# Nanobody mutations against a Desulforamulus DUF2007 protein

The target is a DUF2007 domain-containing protein from Desulforamulus.

Target sequence: MFCPKCKCEYREGFTVCADCKIQLVDELQEEIPQNKEYIQYVYIMSSLNPGEITFIKSILESENITYYIKGENNLYTPLTEPARVMVSKEQAELVKVLLREL

Starting nanobody, numbered sequentially along the chain: EVQLVESGGGLVQAGGSLRLSCAASGSTSPSIMMRWYRQAPGKQRELVASINSYGIILYVDSVKGRFTISRDNAENTLYLQMNSLKPEDTAVYYCWDLRYLPGYEAYWGQGTQVTVSS

Co-folded model of the target and the binder:
Amino acid sequence: MFCPKCKCEYREGFTVCADCKIQLVDELQEEIPQNKEYIQYVYIMSSLNPGEITFIKSILESENITYYIKGENNLYTPLTEPARVMVSKEQAELVKVLLREL
Amino acid sequence: EVQLVESGGGLVQAGGSLRLSCAASGSTSPSIMMRWYRQAPGKQRELVASINSYGIILYVDSVKGRFTISRDNAENTLYLQMNSLKPEDTAVYYCWDLRYLPGYEAYWGQGTQVTVSS
């Protein structure tokens, strides 16, 4: 079970995120605002490094990029699976340049 | 074509300060983002700091609290104030400027050498 806002993982038996006070979900969905269901997301890059993901988020948020991180919680498990940076199609060209020289 | 010219590098003792400047010319389009990068001998080029068109600033952890990025109101000149310099800060420092000309284009300066002696 996951909080869709803070992305925290909870064991089964919990239904509400203690910090955000919102309902937990079985799987993190694409971050689609209620009235923006037509947003297409494209893949930009993968990372196994939680510190790199945190820094990338700072860059993307500073530029008002519509994004989400697919599989972010996997970075904190013994089974290593990369987190995937997904951004809106309209902003993908800019993001590629923003992240290219990091 | 945008041209970037860095200045202000030099030799300084550890604990000292330098102020780098980067003058941009050759375009009337506004800058989207400017950055300082550095490249130490035998290492890959790395980001130091960035400032965007909204004035939002990011620093890498190794320079936080010691370096200050700033830009003048005309967005023609980028600065890096470097205080409490360490031998590990020794590198060639590069200015980077992102502009929207039909398409996103990033420009690099030629670099200025900073050497910090112990």

All structures and binding outcomes here were computed, and none was measured.

## CDR2 and CDR3 on the target's helices

The first candidate, I56D + Y104N, sharply decreased predicted affinity relative to the start. Binder Ile56 (CDR2) had rested against target Ser62, and binder Tyr104 (CDR3) against target Glu93 and Leu94. The variant could not be placed reliably. Both mutations traded nonpolar surface for smaller polar groups, so either may have cost packing.

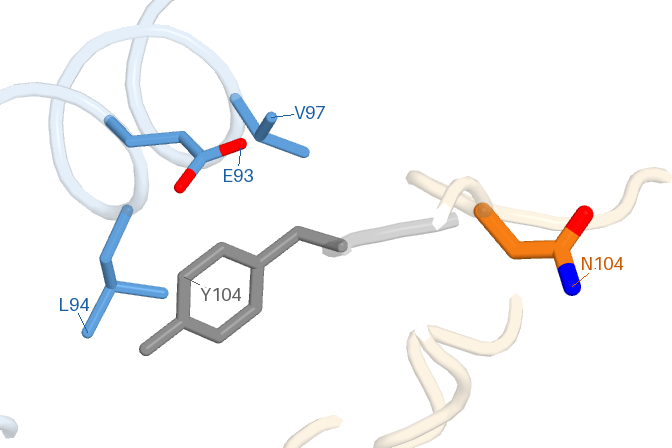
Y104N laid onto the earlier pose near target Glu93, Leu94 and Val97, with the old side chain gray, the new one orange and target residues blue. These views use one predicted model apiece and draw its polar contacts as dashes; the text follows the consensus of the predictions, so the two can differ.

With L98R, the modelled interface deteriorated badly. The binder's Leu98 (CDR3) had packed against target Val97, whereas the arginine variant found no convincing position. A long, charged side chain probably suited this hydrophobic spot poorly.

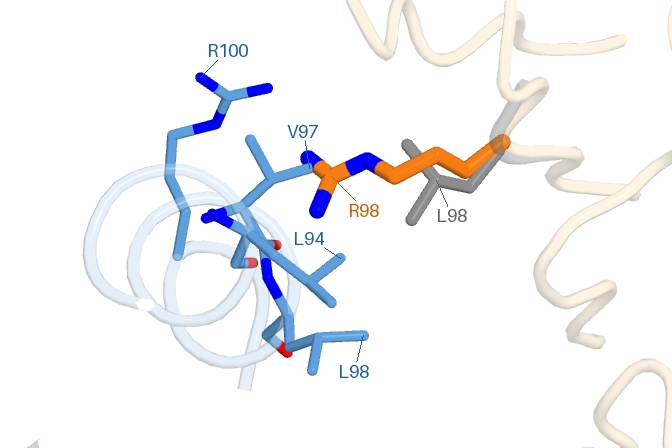
L98R laid onto the earlier pose near target Leu94, Val97, Leu98 and Arg100.

Y54Q + L98V increased predicted affinity and became the best design so far. Binder Val98 kept the contact with target Val97, and binder Ile32 (CDR1) gained packing against target Leu94. In CDR2, Tyr54 had grazed target Ser62, while Gln54 brushed target Asn64. The smaller valine may have let the loops settle closer, but neither mutation was tested alone.

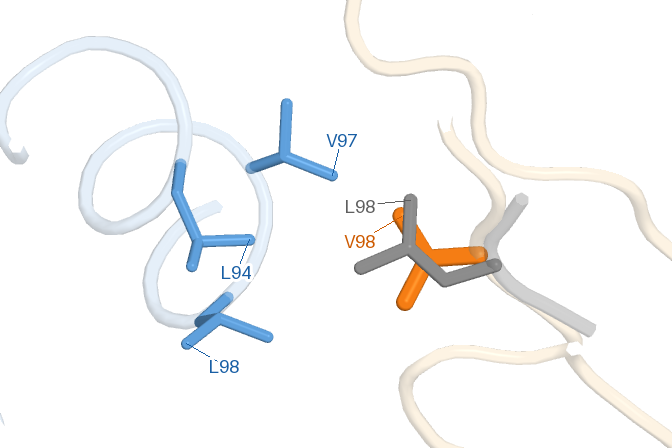
L98V with target Leu94, Val97 and Leu98.

## Around target Ser62, Glu63 and Leu98

N52S improved the modelled interface and was carried forward too. Binder Asn52 (CDR2) had hydrogen-bonded to target Glu63 and the backbone of target Ser62. Ser52 kept the backbone bond and packed against both residues, while neighboring Ser53 now bonded to Glu63 through its backbone and side chain. Binder Trp96 also gained contact with target Leu98. The shorter side chain seemingly made room for the loop to cradle the carboxylate.

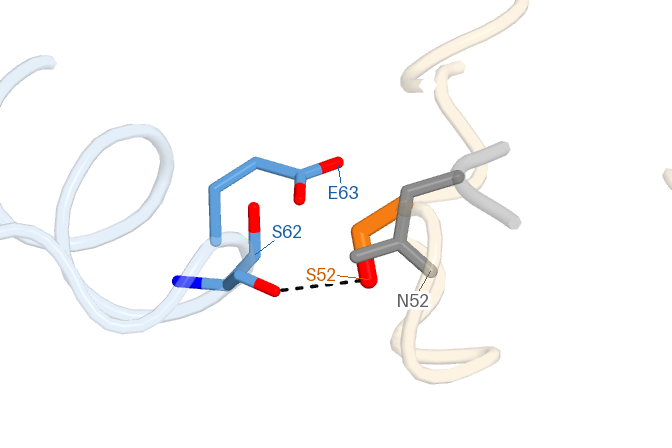
N52S with target Ser62 and Glu63.

Predicted affinity fell steeply with M33H. Binder Met33 (CDR1) had packed against target Glu63 and Leu98; histidine did likewise and added a hydrogen bond to Glu63. Binder Arg35 gained packing on target Leu98, while binder Trp96 shifted from that residue to target Val97. The contacts did not clearly explain the loss, though a rigid polar ring may fit worse than flexible methionine.

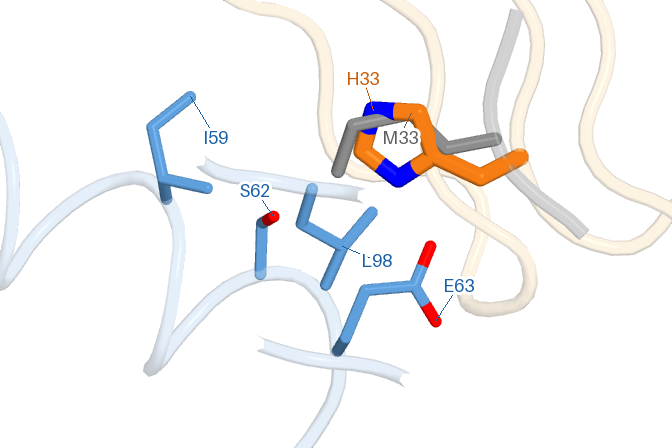
M33H with target Ile59, Ser62, Glu63 and Leu98.

R35N + S53R caused a large deterioration in the modelled interface. Binder Arg35 (CDR1) had hydrogen-bonded to the backbone of target Leu98, and binder Ser53 to target Glu63. No dependable arrangement emerged for the variant. Asparagine may have been too short, or the new arginine too bulky.

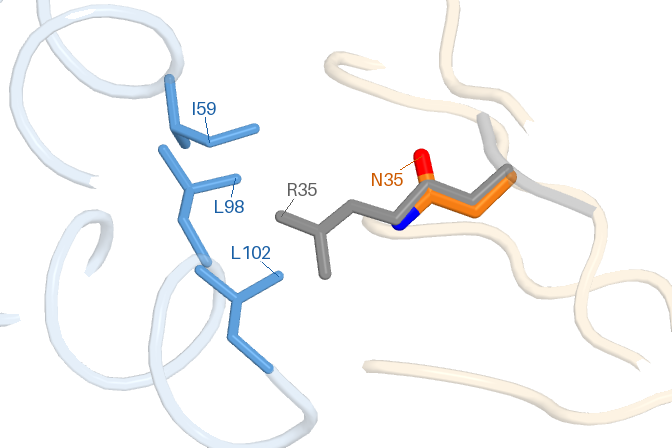
R35N laid onto the earlier pose near target Ile59, Leu98 and Leu102.

I56L decreased predicted affinity greatly. Binder Leu56 lay against target Ser62 just as isoleucine had, so the contacts offered no explanation. Leucine branches farther from the backbone, which might have altered the fit or the shape of CDR2.

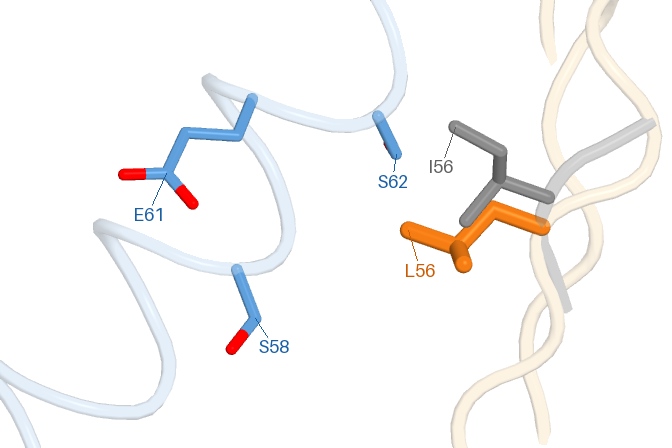
I56L with target Ser58, Glu61 and Ser62.

For R35K + I56T, the modelled interface deteriorated severely. The binder's bond from Arg35 to the target Leu98 backbone and its Ile56 packing on target Ser62 gave way to an uncertain placement. Lysine kept the charge without arginine's hydrogen-bonding geometry, and threonine added polarity; either could have mattered.

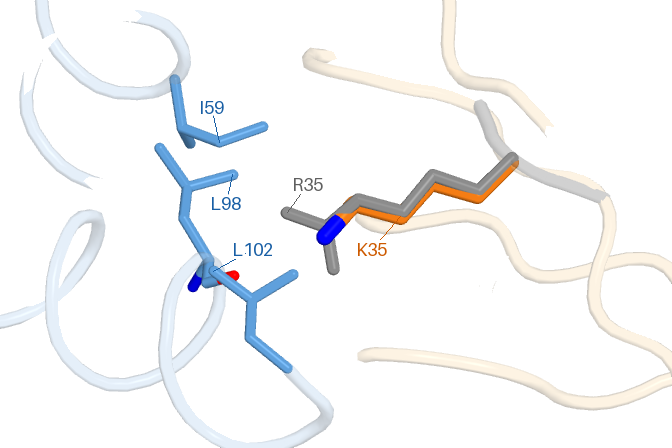
R35K laid onto the earlier pose near target Ile59, Leu98 and Leu102.

R35M alone brought a large decrease in predicted affinity, leaving the binder without a reliable position. Methionine is long, but cannot donate the hydrogen bond that binder Arg35 made to the target Leu98 backbone. That bond was probably an anchor.

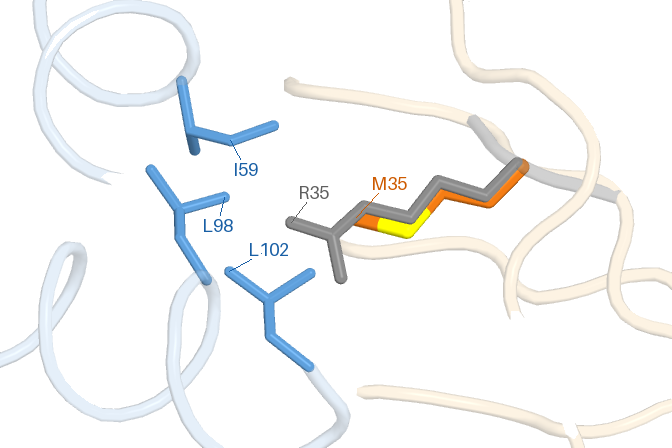
R35M laid onto the earlier pose near target Ile59, Leu98 and Leu102.

## The CDR3 edge and the CDR2 loop

The modelled interface deteriorated markedly with E105L. Binder Glu105 (CDR3) had only skimmed target Val97, and leucine made no lasting contact. So small a contact change did not account for the result; an effect on loop shape or charge was possible.

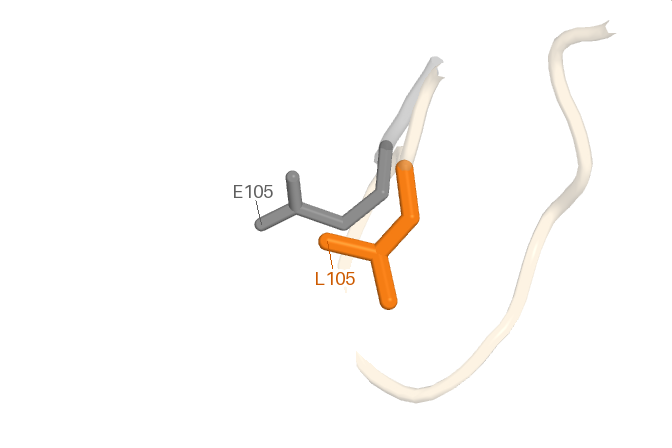
E105L, with no target residue close enough to be drawn.

Q54D + Y104F sharply lowered predicted affinity. Binder Gln54 had lightly touched target Ser62 and Asn64, and binder Tyr104 had covered target Glu93 and Leu94, but the variant's placement was unresolved. Aspartate might have been repelled by nearby target Glu63, or the tyrosine hydroxyl might have been missed.

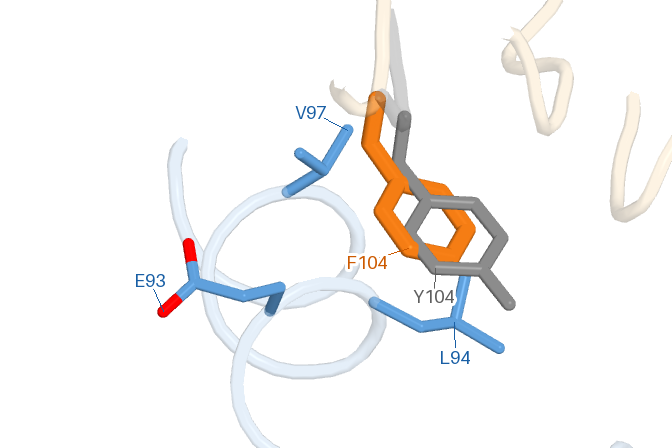
Y104F laid onto the earlier pose near target Glu93, Leu94 and Val97.

S52R + S53K produced another steep decrease in predicted affinity. These binder serines had supplied hydrogen bonds to target Ser62 and Glu63, and without them no trustworthy complex appeared. Positive charge looks attractive beside a glutamate, but the long side chains probably lacked room.

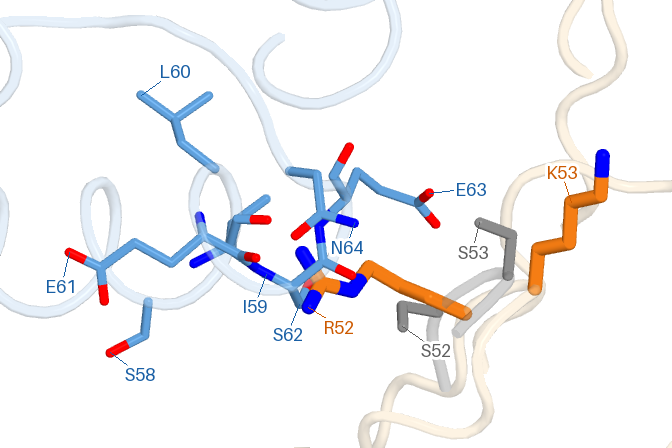
S52R + S53K laid onto the earlier pose beside target residues Ser58 through Asn64.

With R35L + S52T, the modelled interface deteriorated heavily and the binder's position became uncertain. Leucine could not reproduce binder Arg35's bond to the target Leu98 backbone. Threonine kept the hydroxyl of binder Ser52, which had bonded to target Ser62, but added a methyl group. Given R35M, losing arginine could have sufficed, so threonine's effect remained unknown.

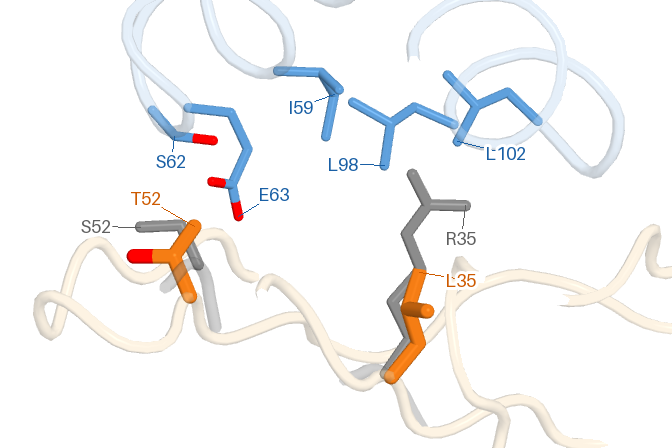
R35L + S52T laid onto the earlier pose near target Ile59, Ser62, Glu63, Leu98 and Leu102.

Predicted affinity dropped a long way with S52P. Binder Pro52 still packed against target Ser62 and Glu63, but the hydrogen bond to the Ser62 backbone vanished, as did those from binder Ser53 to Glu63. Packing alone apparently could not replace this polar network.

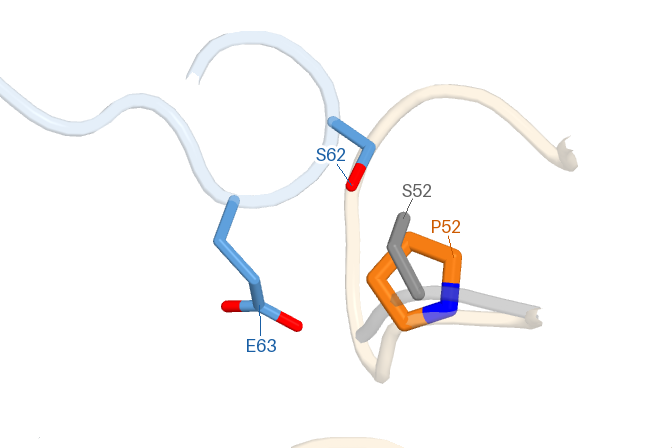
S52P with target Ser62 and Glu63.

S53L + I56V led to a large deterioration in the modelled interface. Binder Leu53 merely brushed target Glu63 where serine had hydrogen-bonded, and binder Ser52 lost its packing there. Binder Val56 still met target Ser62. New packing of binder Arg35 on target Leu98 and binder Leu47 on target Leu102 evidently did not compensate.

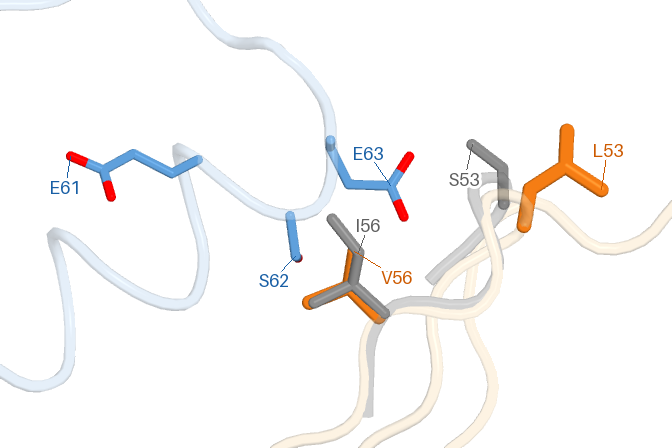
S53L + I56V with target Glu61, Ser62 and Glu63.

## Hydrophobic side chains in CDR1 and CDR2

I32L + L58I left predicted affinity about unchanged and was not kept. Binder Ile32 had packed against target Leu94, while leucine only grazed Leu94 and Glu63. Binder Ile58 retained leucine's contacts with target Ser58 and Ile59 and added Phe55. The binder's Met33 backbone also bonded to target Glu63, and its Arg35 reached target Leu102. Gains and losses may have cancelled.

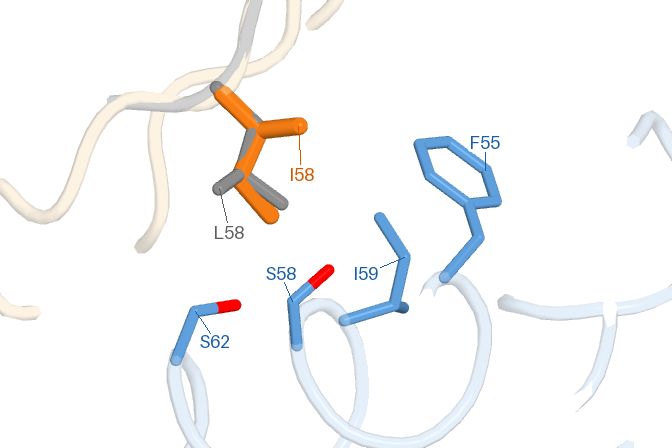
L58I with target Phe55, Ser58, Ile59 and Ser62.

The modelled interface held roughly steady with I56V alone, and the best design so far stayed in place. Binder Val56 packed against target Ser62 as isoleucine had. Both branch at the beta carbon, unlike leucine, which may explain the tolerance. This result pointed to S53L as the likely problem in the earlier pair.

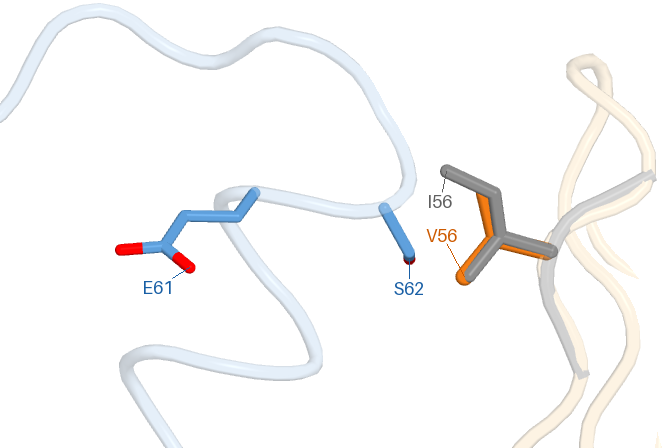
I56V with target Glu61 and Ser62.

P30I + I56T greatly decreased predicted affinity. Binder position 30 (CDR1) had no persistent target contact before or after, and binder Thr56 still lay against target Ser62, so the contacts left the loss unexplained. Removing proline may have loosened CDR1, or threonine, though beta-branched, may have been too polar.

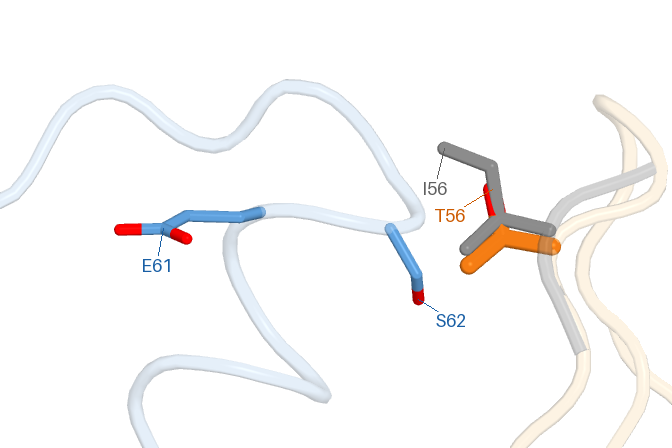
I56T with target Glu61 and Ser62.

## The assembled interface

The best design overall carried N52S + Y54Q + L98V. Its predicted affinity was far higher than the start's, although its modelled interface was only moderately confident.

Final sequence: EVQLVESGGGLVQAGGSLRLSCAASGSTSPSIMMRWYRQAPGKQRELVASISSQGIILYVDSVKGRFTISRDNAENTLYLQMNSLKPEDTAVYYCWDVRYLPGYEAYWGQGTQVTVSS

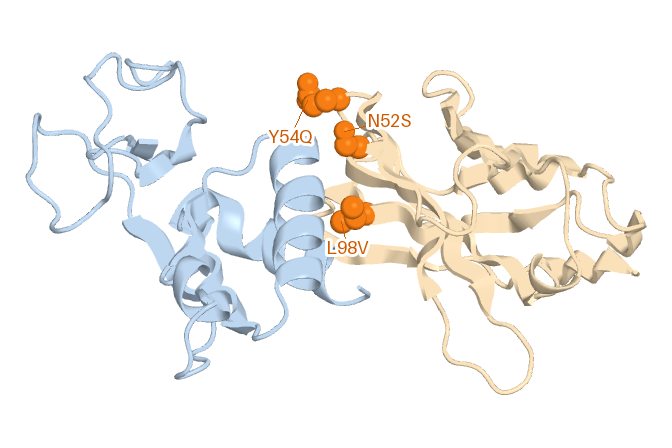
The whole final complex, with the target pale blue, the binder pale orange and side chains that differ from the start as orange spheres.

At target Ser62 and Glu63, the predictions favored small hydrogen-bonding side chains, namely serines at binder positions 52 and 53. They also favored binder Arg35 reaching the target Leu98 backbone, as every candidate replacing it fared much worse.

Around these anchors, the models preferred well-fitted hydrophobic groups: Met33 against target Glu63 and Leu98, isoleucine or valine at 56 against target Ser62, and a compact nonpolar residue at 98 against target Val97. Binder Ile32 and Tyr104 covered target Leu94, and binder Leu58 met target Ser58 and Ile59, though none was varied alone. Binder Trp96 on target Leu98, framework Leu47 on target Phe55, and framework Tyr37 and Trp108 on target Glu101 completed the interface but went untested.

The predictions argued against proline at binder position 52, bulky residues in place of the serine pair, histidine at 33, leucine at 56 or 105, and arginine at 98. An added hydrogen bond or a seemingly conservative swap was no guarantee of higher predicted affinity.